# Antibody recognition of a charged helical surface on a Pseudomonas diguanylate cyclase

A surface crowded with opposite charges poses a difficult chemical problem: its polar groups are already well served by water, and a binder must compensate them for the water it displaces. The largely helical site on this Pseudomonas diguanylate cyclase mixed arginines and acidic residues with a few nonpolar and aromatic side chains. The binder was an antibody Fv.

Target sequence: MILLSNTGREAAAMVGERLRHAAQAQDYRADGQPIELTVSLGCSTLLPGESAESLLRRADSALYVAKREGRNRLAMAG

Starting Fv: VH: EVKLVESGEGLVKPGGSLKLSCAASGFTFSDYDMSWVRQTPEKRLDWVAYINLLGNVIYYADTVKGRFTISRDNARNTLYLQMSSLKSEDTAMYYCTRHDHFLRDIGLGVWGTGTTVTVSS VL: DIVMTQSQKFMSTSVGDRVSVTCKASQNIDDDLAWYQQKSGQSPKVVIYSASSRYSGVPDRFTGSGSGTDFTLTISNVQSEDLAEYFCHQHYTIPDTFGGGTKLEIK

Backbone model:
Amino acid sequence: MILLSNTGREAAAMVGERLRHAAQAQDYRADGQPIELTVSLGCSTLLPGESAESLLRRADSALYVAKREGRNRLAMAG
Amino acid sequence: EVKLVESGEGLVKPGGSLKLSCAASGFTFSDYDMSWVRQTPEKRLDWVAYINLLGNVIYYADTVKGRFTISRDNARNTLYLQMSSLKSEDTAMYYCTRHDHFLRDIGLGVWGTGTTVTVSS
Amino acid sequence: DIVMTQSQKFMSTSVGDRVSVTCKASQNIDDDLAWYQQKSGQSPKVVIYSASSRYSGVPDRFTGSGSGTDFTLTISNVQSEDLAEYFCHQHYTIPDTFGGGTKLEIK
Repeated sequence: MILLSNTGREAAAMVGERLRHAAQAQDYRADGQPIELTVSLGCSTLLPGESAESLLRRADSALYVAKREGRNRLAMAG
Repeated sequence: EVKLVESGEGLVKPGGSLKLSCAASGFTFSDYDMSWVRQTPEKRLDWVAYINLLGNVIYYADTVKGRFTISRDNARNTLYLQMSSLKSEDTAMYYCTRHDHFLRDIGLGVWGTGTTVTVSS
Repeated sequence: DIVMTQSQKFMSTSVGDRVSVTCKASQNIDDDLAWYQQKSGQSPKVVIYSASSRYSGVPDRFTGSGSGTDFTLTISNVQSEDLAEYFCHQHYTIPDTFGGGTKLEIK
């Protein structure tokens, strides 16, 4: 989980996409064999009057969408 | 007590329409993604439709696309399924279900009591 | 679509026995598999999630195993209240799909 203070939706999306690209670019191996590992990201930005729990649940729902749509992608909550 | 109760059961003719409702209580409804799942007379479970907690991400099974509309009213703690152009193969028990994937990926952690839709001439 | 296959439609056993219900996915689903129990006249209830984790309140005699494509629900020391139909469910990708069910009959 990553918290970005004072960060708008577009800036948060840019950070998330950079993290996704960085994870994909790593050279991973299991038992000497190269493997492909990727990450999926769900991202939300705070809405007026929103609780911390609600913010996290929106990000989790977006992550669930990213995974089920094909993984190795960023989904932005609403 | 966490609870989902469906209503709107009916016997309709092919081509007819019906709207199902699901009343949620005992939890913060707006924190959860939801689905409709149906069980045919042969007891097969078919996922029907999904809606996220905000109502802005929606998926349908191919067999119902263009005929069914899932929606939610978070202020009223209610999930809906508007069904139109009904076919005999839509005959089933329809369950409202809650996706539980925050912290633990449980799948469909809460199931409603079910409501029956019968499509017959 | 990912096809979930439960090859045994019916299984008959006796109280105290051990029974295994199998579920095979047509492609890798990691551990994104849940097992549901449905007793006659009731809604399904989750008993195993993430392939091998017991849901709250589920007796220790229920054990889930497997990953990838081959999954098993094992019930040890079967009790009369375990009479039910058991379904596997993948939530790895859209559309969600379910196995055809295995009805456990107890003598």

All structures and outcomes described here were computed, with predicted complexes assessed at their interfaces, and none was measured. Numbering runs sequentially along each chain, not by an antibody convention. Each variant was built on, and compared with, the best design so far, called the baseline.

## Heavy-chain p.Asp31Leu

Heavy-chain p.Asp31Leu, in CDR-H1, was predicted to boost binding. The aspartate had formed a salt bridge with target Arg57 but also lay near the like charge of Glu53. Leucine rested against target Glu53, Ser54 and Arg57. Relief of repulsion and broader packing probably outweighed the lost bridge. This variant became the baseline.

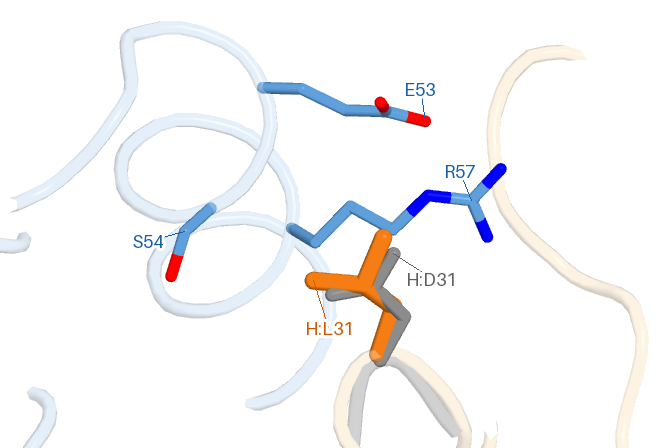
Heavy-chain p.Asp31Leu, with the old side chain in gray, the new one in orange, and target Glu53, Ser54 and Arg57 in blue. Dashes in these pictures mark polar contacts in a single prediction; the text follows the consensus of the predictions, so the two can differ.

## Heavy-chain p.Leu54Asp and light-chain p.Asp32Thr

The calculation favored heavy-chain p.Leu54Asp combined with light-chain p.Asp32Thr. In CDR-H2, aspartate only grazed target Arg58 and Gly78, where leucine had nestled. In CDR-L1, threonine gave up a salt bridge to target Arg71. Elsewhere, light-chain His91 gained a hydrogen bond to target Tyr64. An acid near target Arg58 may have been electrostatically useful, but the contacts did not clearly explain the gain. Both replacements were carried forward.

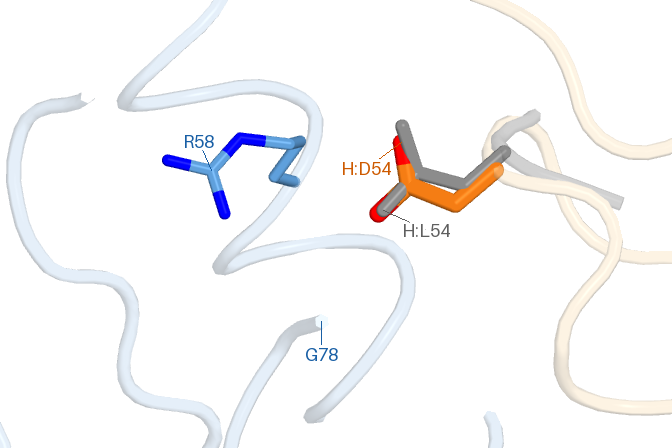
Heavy-chain p.Leu54Asp beside target Arg58 and Gly78.

## Heavy-chain p.Leu53Gln and light-chain p.Thr93Asp

Together, heavy-chain p.Leu53Gln and light-chain p.Thr93Asp were expected to hurt greatly. Glutamine exchanged leucine's packing against target Arg57 for a hydrogen bond to its backbone. The CDR-L3 aspartate bridged to target Arg71 instead of bonding to the backbone of Arg68. Light-chain His91 and Ile94 also lost hydrogen bonds, so the new polar contacts may have come at the expense of the surrounding fit.

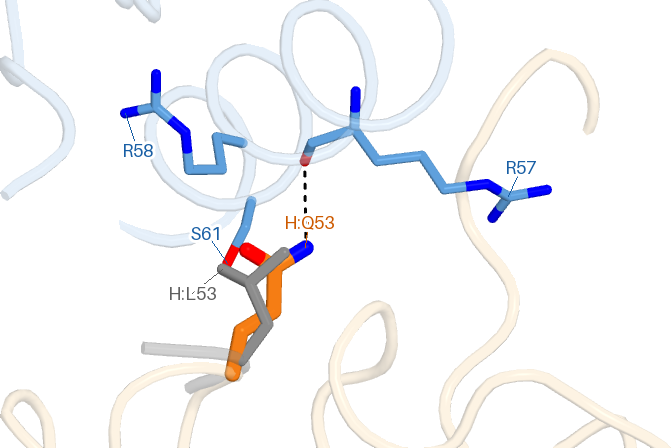
Heavy-chain p.Leu53Gln with target Arg57, Arg58 and Ser61.

## Heavy-chain p.Leu53Asp and p.Phe102Met, light-chain p.Asp96Trp

A variant carrying heavy-chain p.Leu53Asp and p.Phe102Met with light-chain p.Asp96Trp was strongly disfavored by the calculation. No reliable binding arrangement emerged. In the baseline, the leucine had covered target Arg57 and Arg58, the CDR-H3 phenylalanine had lain across Leu56, Arg57 and Asp60, and the aspartate had paired with Arg68. Which loss mattered most could not be determined.

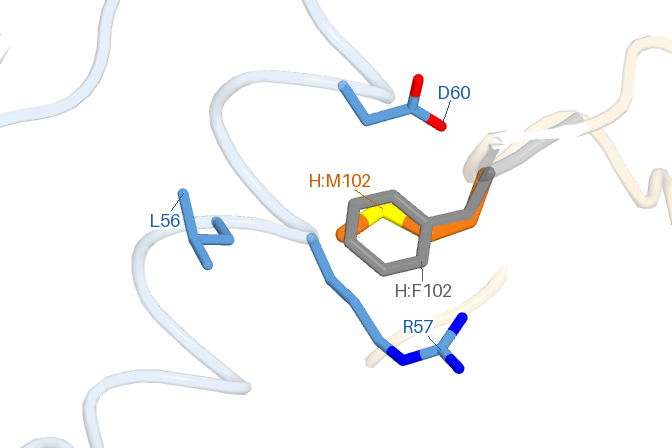
Heavy-chain p.Phe102Met with target Leu56, Arg57 and Asp60.

## Light-chain p.Thr93Ser

Light-chain p.Thr93Ser left predicted binding essentially unchanged. Serine retained a hydroxyl group but lost threonine's hydrogen bond to the backbone of target Arg68, suggesting that this bond contributed little. The baseline kept threonine.

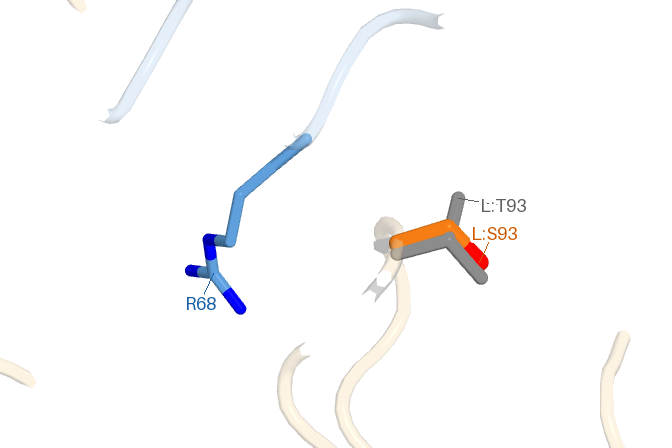
Light-chain p.Thr93Ser near target Arg68.

## Heavy-chain p.Leu31Lys and p.Tyr50Glu

Pairing heavy-chain p.Leu31Lys with p.Tyr50Glu was predicted to diminish binding. Lysine formed a salt bridge with target Glu53 but lost leucine's contact with Ser54. Glutamate, replacing a loosely engaged CDR-H2 tyrosine, bridged to target Arg68, while light-chain Ile94 lost its backbone bond to that arginine. The new ion pairs may not have repaid the cost of stripping water from their charges.

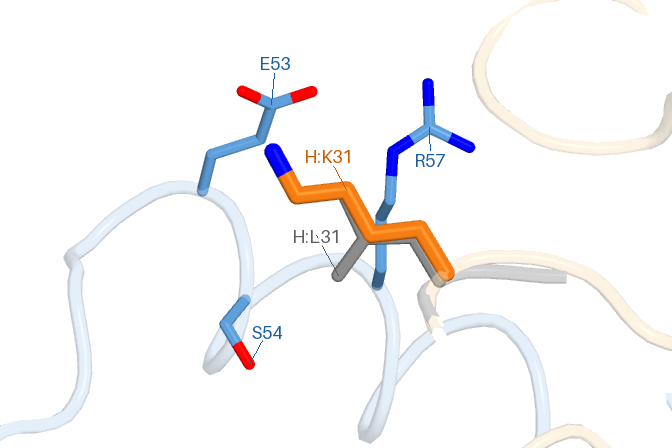
Heavy-chain p.Leu31Lys with target Glu53, Ser54 and Arg57.

## Heavy-chain p.Val57Phe and p.His101Phe, light-chain p.Ile94Trp

The calculation disfavored the combination of heavy-chain p.Val57Phe and p.His101Phe with light-chain p.Ile94Trp. Heavy-chain Phe57 still touched target Val65. Heavy-chain Phe101 lay against target Asp60, Ser61 and Tyr64, but its ring could not reproduce histidine's hydrogen bond to Asp60. The tryptophan stayed against target Arg68 without isoleucine's backbone bond. Added bulk apparently did not compensate for lost polar pairing.

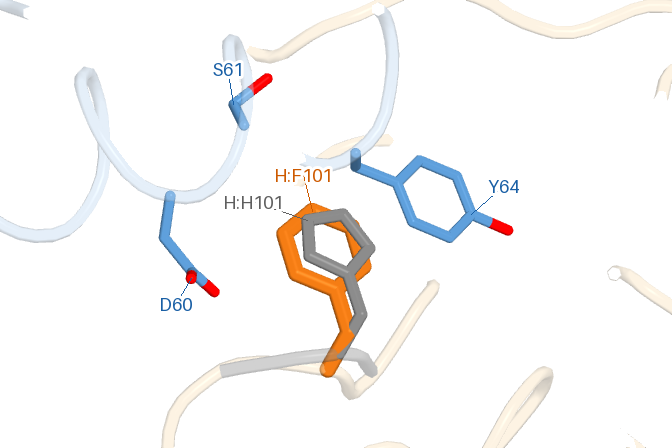
Heavy-chain p.His101Phe with target Asp60, Ser61 and Tyr64.

## Heavy-chain p.Asp33His

On its own, heavy-chain p.Asp33His in CDR-H1 was predicted to diminish binding sharply. Histidine preserved the hydrogen bond to target Ser61 and added contact with Tyr64. However, heavy-chain Leu31 lost its hold on target Glu53 and Ser54, and heavy-chain Tyr32 lost a hydrogen bond to target Arg57. The ring probably disturbed the seating of the whole loop.

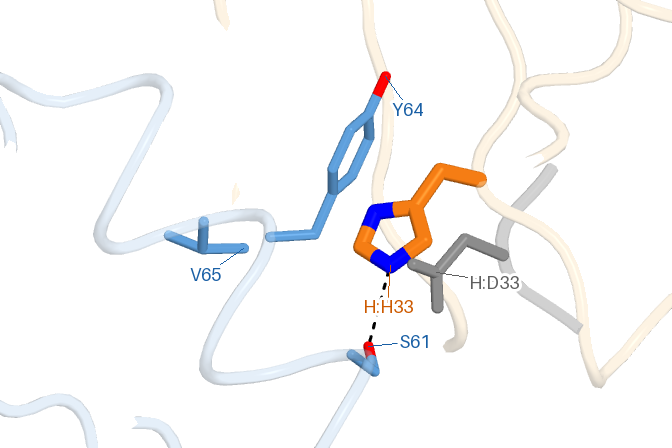
Heavy-chain p.Asp33His with target Ser61, Tyr64 and Val65.

## Heavy-chain p.Asp33Thr and light-chain p.His91Asp

Heavy-chain p.Asp33Thr with light-chain p.His91Asp was expected to hurt substantially. Threonine, though small and polar, lost the hydrogen bond to target Ser61. The new CDR-L3 aspartate maintained a hydrogen bond to target Tyr64 and pressed against it. The missing heavy-chain carboxylate was a plausible cause, although the effects were not separated.

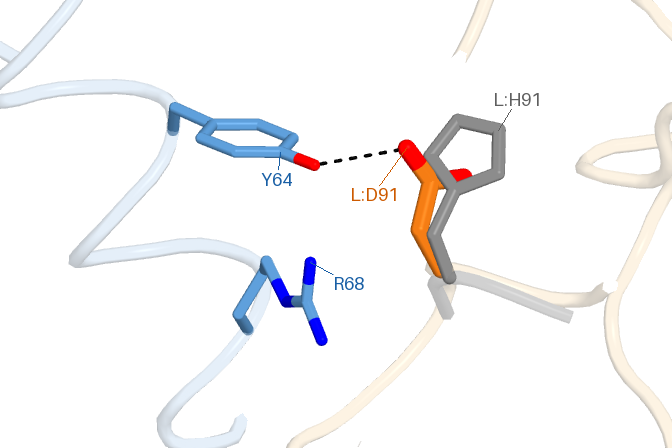
Light-chain p.His91Asp with target Tyr64 and Arg68.

## Heavy-chain p.Asp33Pro and p.Asp54Trp

The calculation strongly disfavored heavy-chain p.Asp33Pro together with p.Asp54Trp. Proline offered no side-chain hydrogen bond to target Ser61, while tryptophan reached target Leu47 and Arg58. Heavy-chain His99 and light-chain His91 both lost interactions with target Tyr64, suggesting that extra contact at the edge came with a loosened center.

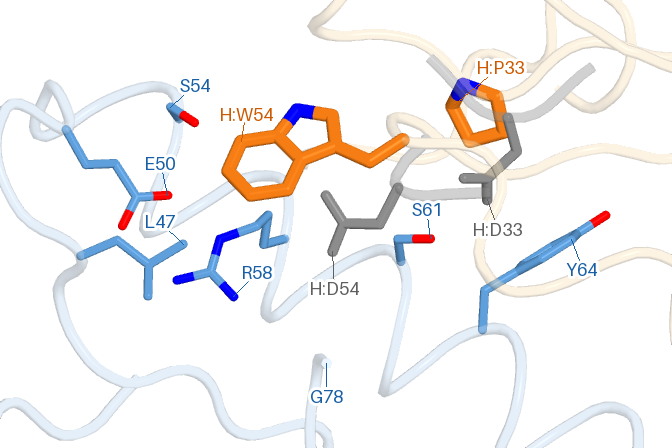
Heavy-chain p.Asp54Trp and p.Asp33Pro amid target residues including Leu47, Arg58, Ser61 and Tyr64.

## Heavy-chain p.Asp33Tyr and light-chain p.Asp96Ala

A large drop in binding was predicted for heavy-chain p.Asp33Tyr with light-chain p.Asp96Ala. The complex could not be modeled with confidence. Both replacements removed carboxylates, one previously hydrogen-bonded to target Ser61 and the other paired with Arg68, and either loss could have contributed.

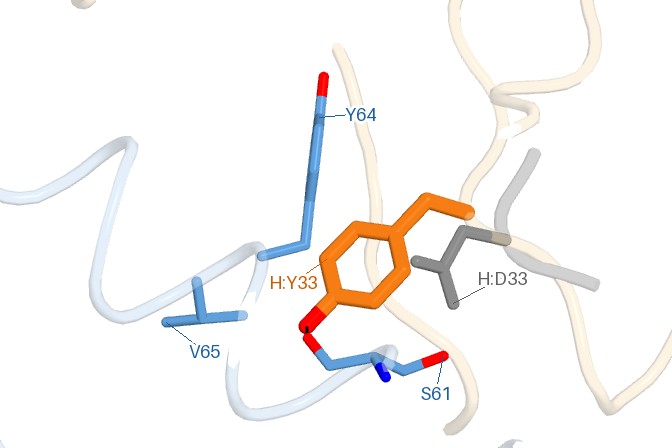
Heavy-chain p.Asp33Tyr with target Ser61, Tyr64 and Val65.

## Heavy-chain p.Val57Met and p.Tyr59Arg, light-chain p.Asp96Tyr

Heavy-chain p.Val57Met and p.Tyr59Arg, joined by light-chain p.Asp96Tyr, were expected to hurt. Methionine maintained contact with target Val65, and the CDR-H2 arginine turned a hydrogen bond with target Glu69 into a salt bridge. The light-chain tyrosine bonded to target Tyr64 but surrendered the bridge to Arg68, which found new partners in heavy-chain Asp105 and light-chain His91. This rearranged network may have been a poorer substitute.

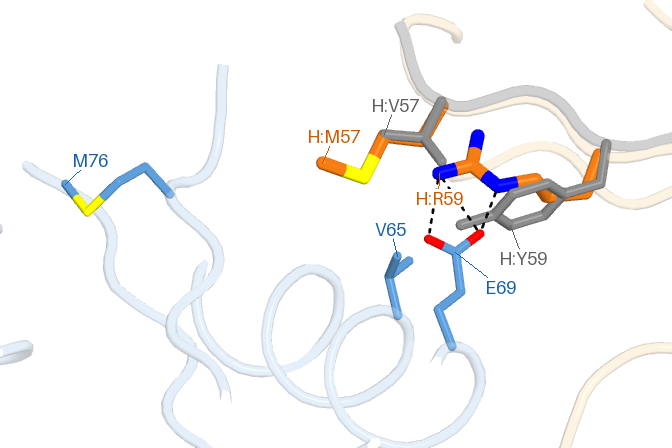
Heavy-chain p.Tyr59Arg and p.Val57Met with target Val65, Glu69 and Met76.

## Heavy-chain p.Asp33Leu and p.Asp54Ser, light-chain p.Tyr92Asp

Combining heavy-chain p.Asp33Leu and p.Asp54Ser with light-chain p.Tyr92Asp was heavily disfavored by the calculation. Leucine touched target Ser61 and Tyr64 without hydrogen bonding, and the new serine made no persistent contact. The light-chain aspartate kept the backbone bond to target Arg71 and added a salt bridge. Meanwhile, heavy-chain Tyr32 and Leu53 lost their packing against target Arg57, again suggesting poorer seating of the heavy-chain loops.

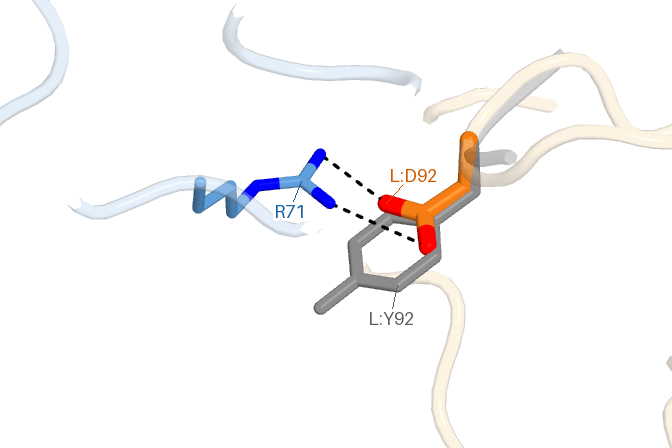
Light-chain p.Tyr92Asp beside target Arg71.

## Light-chain p.His91Tyr and p.Tyr92His

The neighboring light-chain replacements p.His91Tyr and p.Tyr92His were predicted to diminish binding. The incoming tyrosine lost the hydrogen bond to target Tyr64. The incoming histidine kept the existing contacts with target Arg71 and added a hydrogen bond. The bond to target Tyr64 may have been the more valuable one.

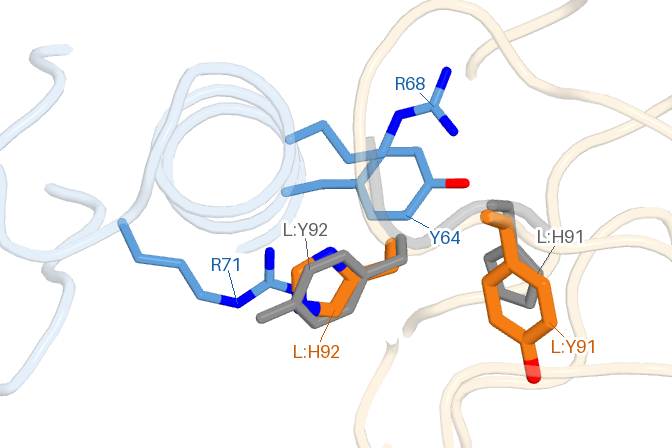
Light-chain p.Tyr92His and p.His91Tyr with target Tyr64, Arg68 and Arg71.

## Heavy-chain p.Leu31Met, p.Asp33Glu and p.Phe102Arg

The heavy-chain set p.Leu31Met, p.Asp33Glu and p.Phe102Arg was expected to hurt severely. Methionine retained contact only with target Arg57. Glutamate preserved both the negative charge and the bond to target Ser61, but was longer and reached Tyr64. The new arginine abandoned phenylalanine's contacts with target Leu56 and Asp60 and brought a like charge close to Arg57. Repulsion and lost packing probably both contributed.

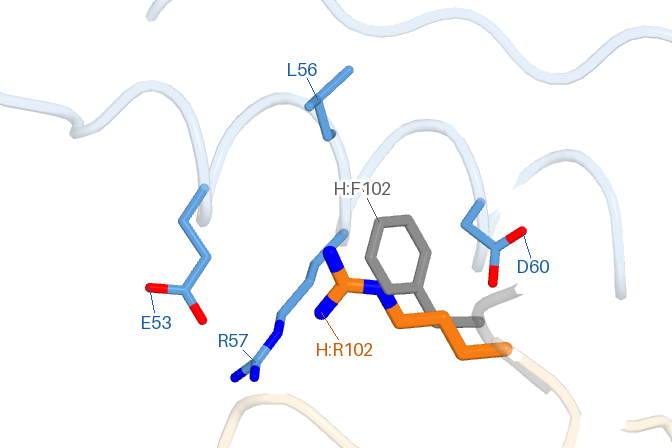
Heavy-chain p.Phe102Arg with target Glu53, Leu56, Arg57 and Asp60.

## Heavy-chain p.Tyr32His, p.Tyr59Arg and p.Leu103Gly

Heavy-chain p.Tyr32His, p.Tyr59Arg and p.Leu103Gly were together predicted to boost binding. Histidine kept the hydrogen bond to target Arg57 without tyrosine's packing. Arginine again bridged to target Glu69, this time with light-chain Asp96 intact. Neither leucine nor glycine at heavy-chain 103, in CDR-H3, made lasting target contact. Elsewhere, heavy-chain Asp54 settled against target Arg58, while some contacts with target Asp60, Val65 and Arg68 lapsed. The new bridge was a plausible contributor, but no replacement was isolated. All three were retained.

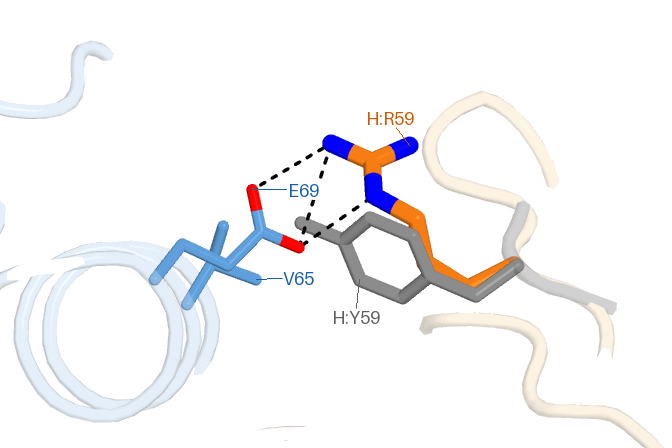
Heavy-chain p.Tyr59Arg with target Val65 and Glu69.

## The resulting complex

This last variant was the best overall, with a confidently modeled interface, and the calculation strongly favored it over the start. It carried heavy-chain p.Asp31Leu, p.Tyr32His, p.Leu54Asp, p.Tyr59Arg and p.Leu103Gly, plus light-chain p.Asp32Thr.

Final Fv: VH: EVKLVESGEGLVKPGGSLKLSCAASGFTFSLHDMSWVRQTPEKRLDWVAYINLDGNVIRYADTVKGRFTISRDNARNTLYLQMSSLKSEDTAMYYCTRHDHFGRDIGLGVWGTGTTVTVSS VL: DIVMTQSQKFMSTSVGDRVSVTCKASQNIDDTLAWYQQKSGQSPKVVIYSASSRYSGVPDRFTGSGSGTDFTLTISNVQSEDLAEYFCHQHYTIPDTFGGGTKLEIK

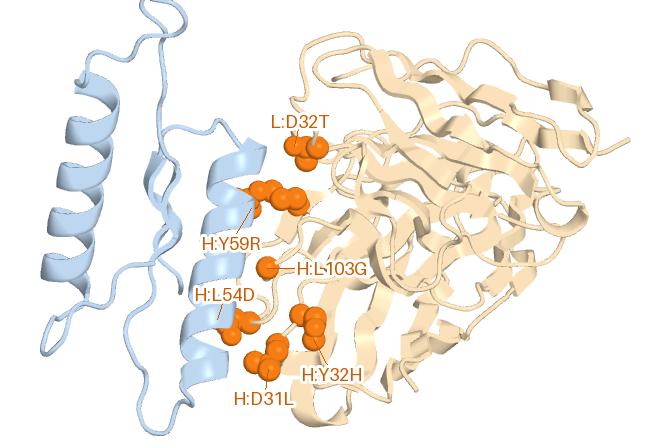
The whole final complex, with the target in pale blue, the binder in pale orange, and side chains differing from the start as orange spheres.

## What the predictions favored at this site

The predictions favored nonpolar cover around target Arg57, supplied by heavy-chain Leu31, Leu53 and Phe102, with direct evidence only for Leu31. At the center, they favored aspartate at heavy-chain 33, facing target Ser61. Every variant that replaced it was strongly disfavored, even when the hydrogen bond survived, although only histidine was tested alone.

The preferred design also used hydrogen-bonding rings, with heavy-chain His101 at target Asp60 and light-chain His91 at target Tyr64. It matched charges by placing light-chain Asp96 at target Arg68 and heavy-chain Arg59 at target Glu69. These preferences rested on combined replacements and were less certain.

The calculations argued against like charges beside target Glu53 or Arg57, and against added bulk or new ion pairs that came at the cost of neighboring contacts. A replacement was best judged by how the whole interface settled around it.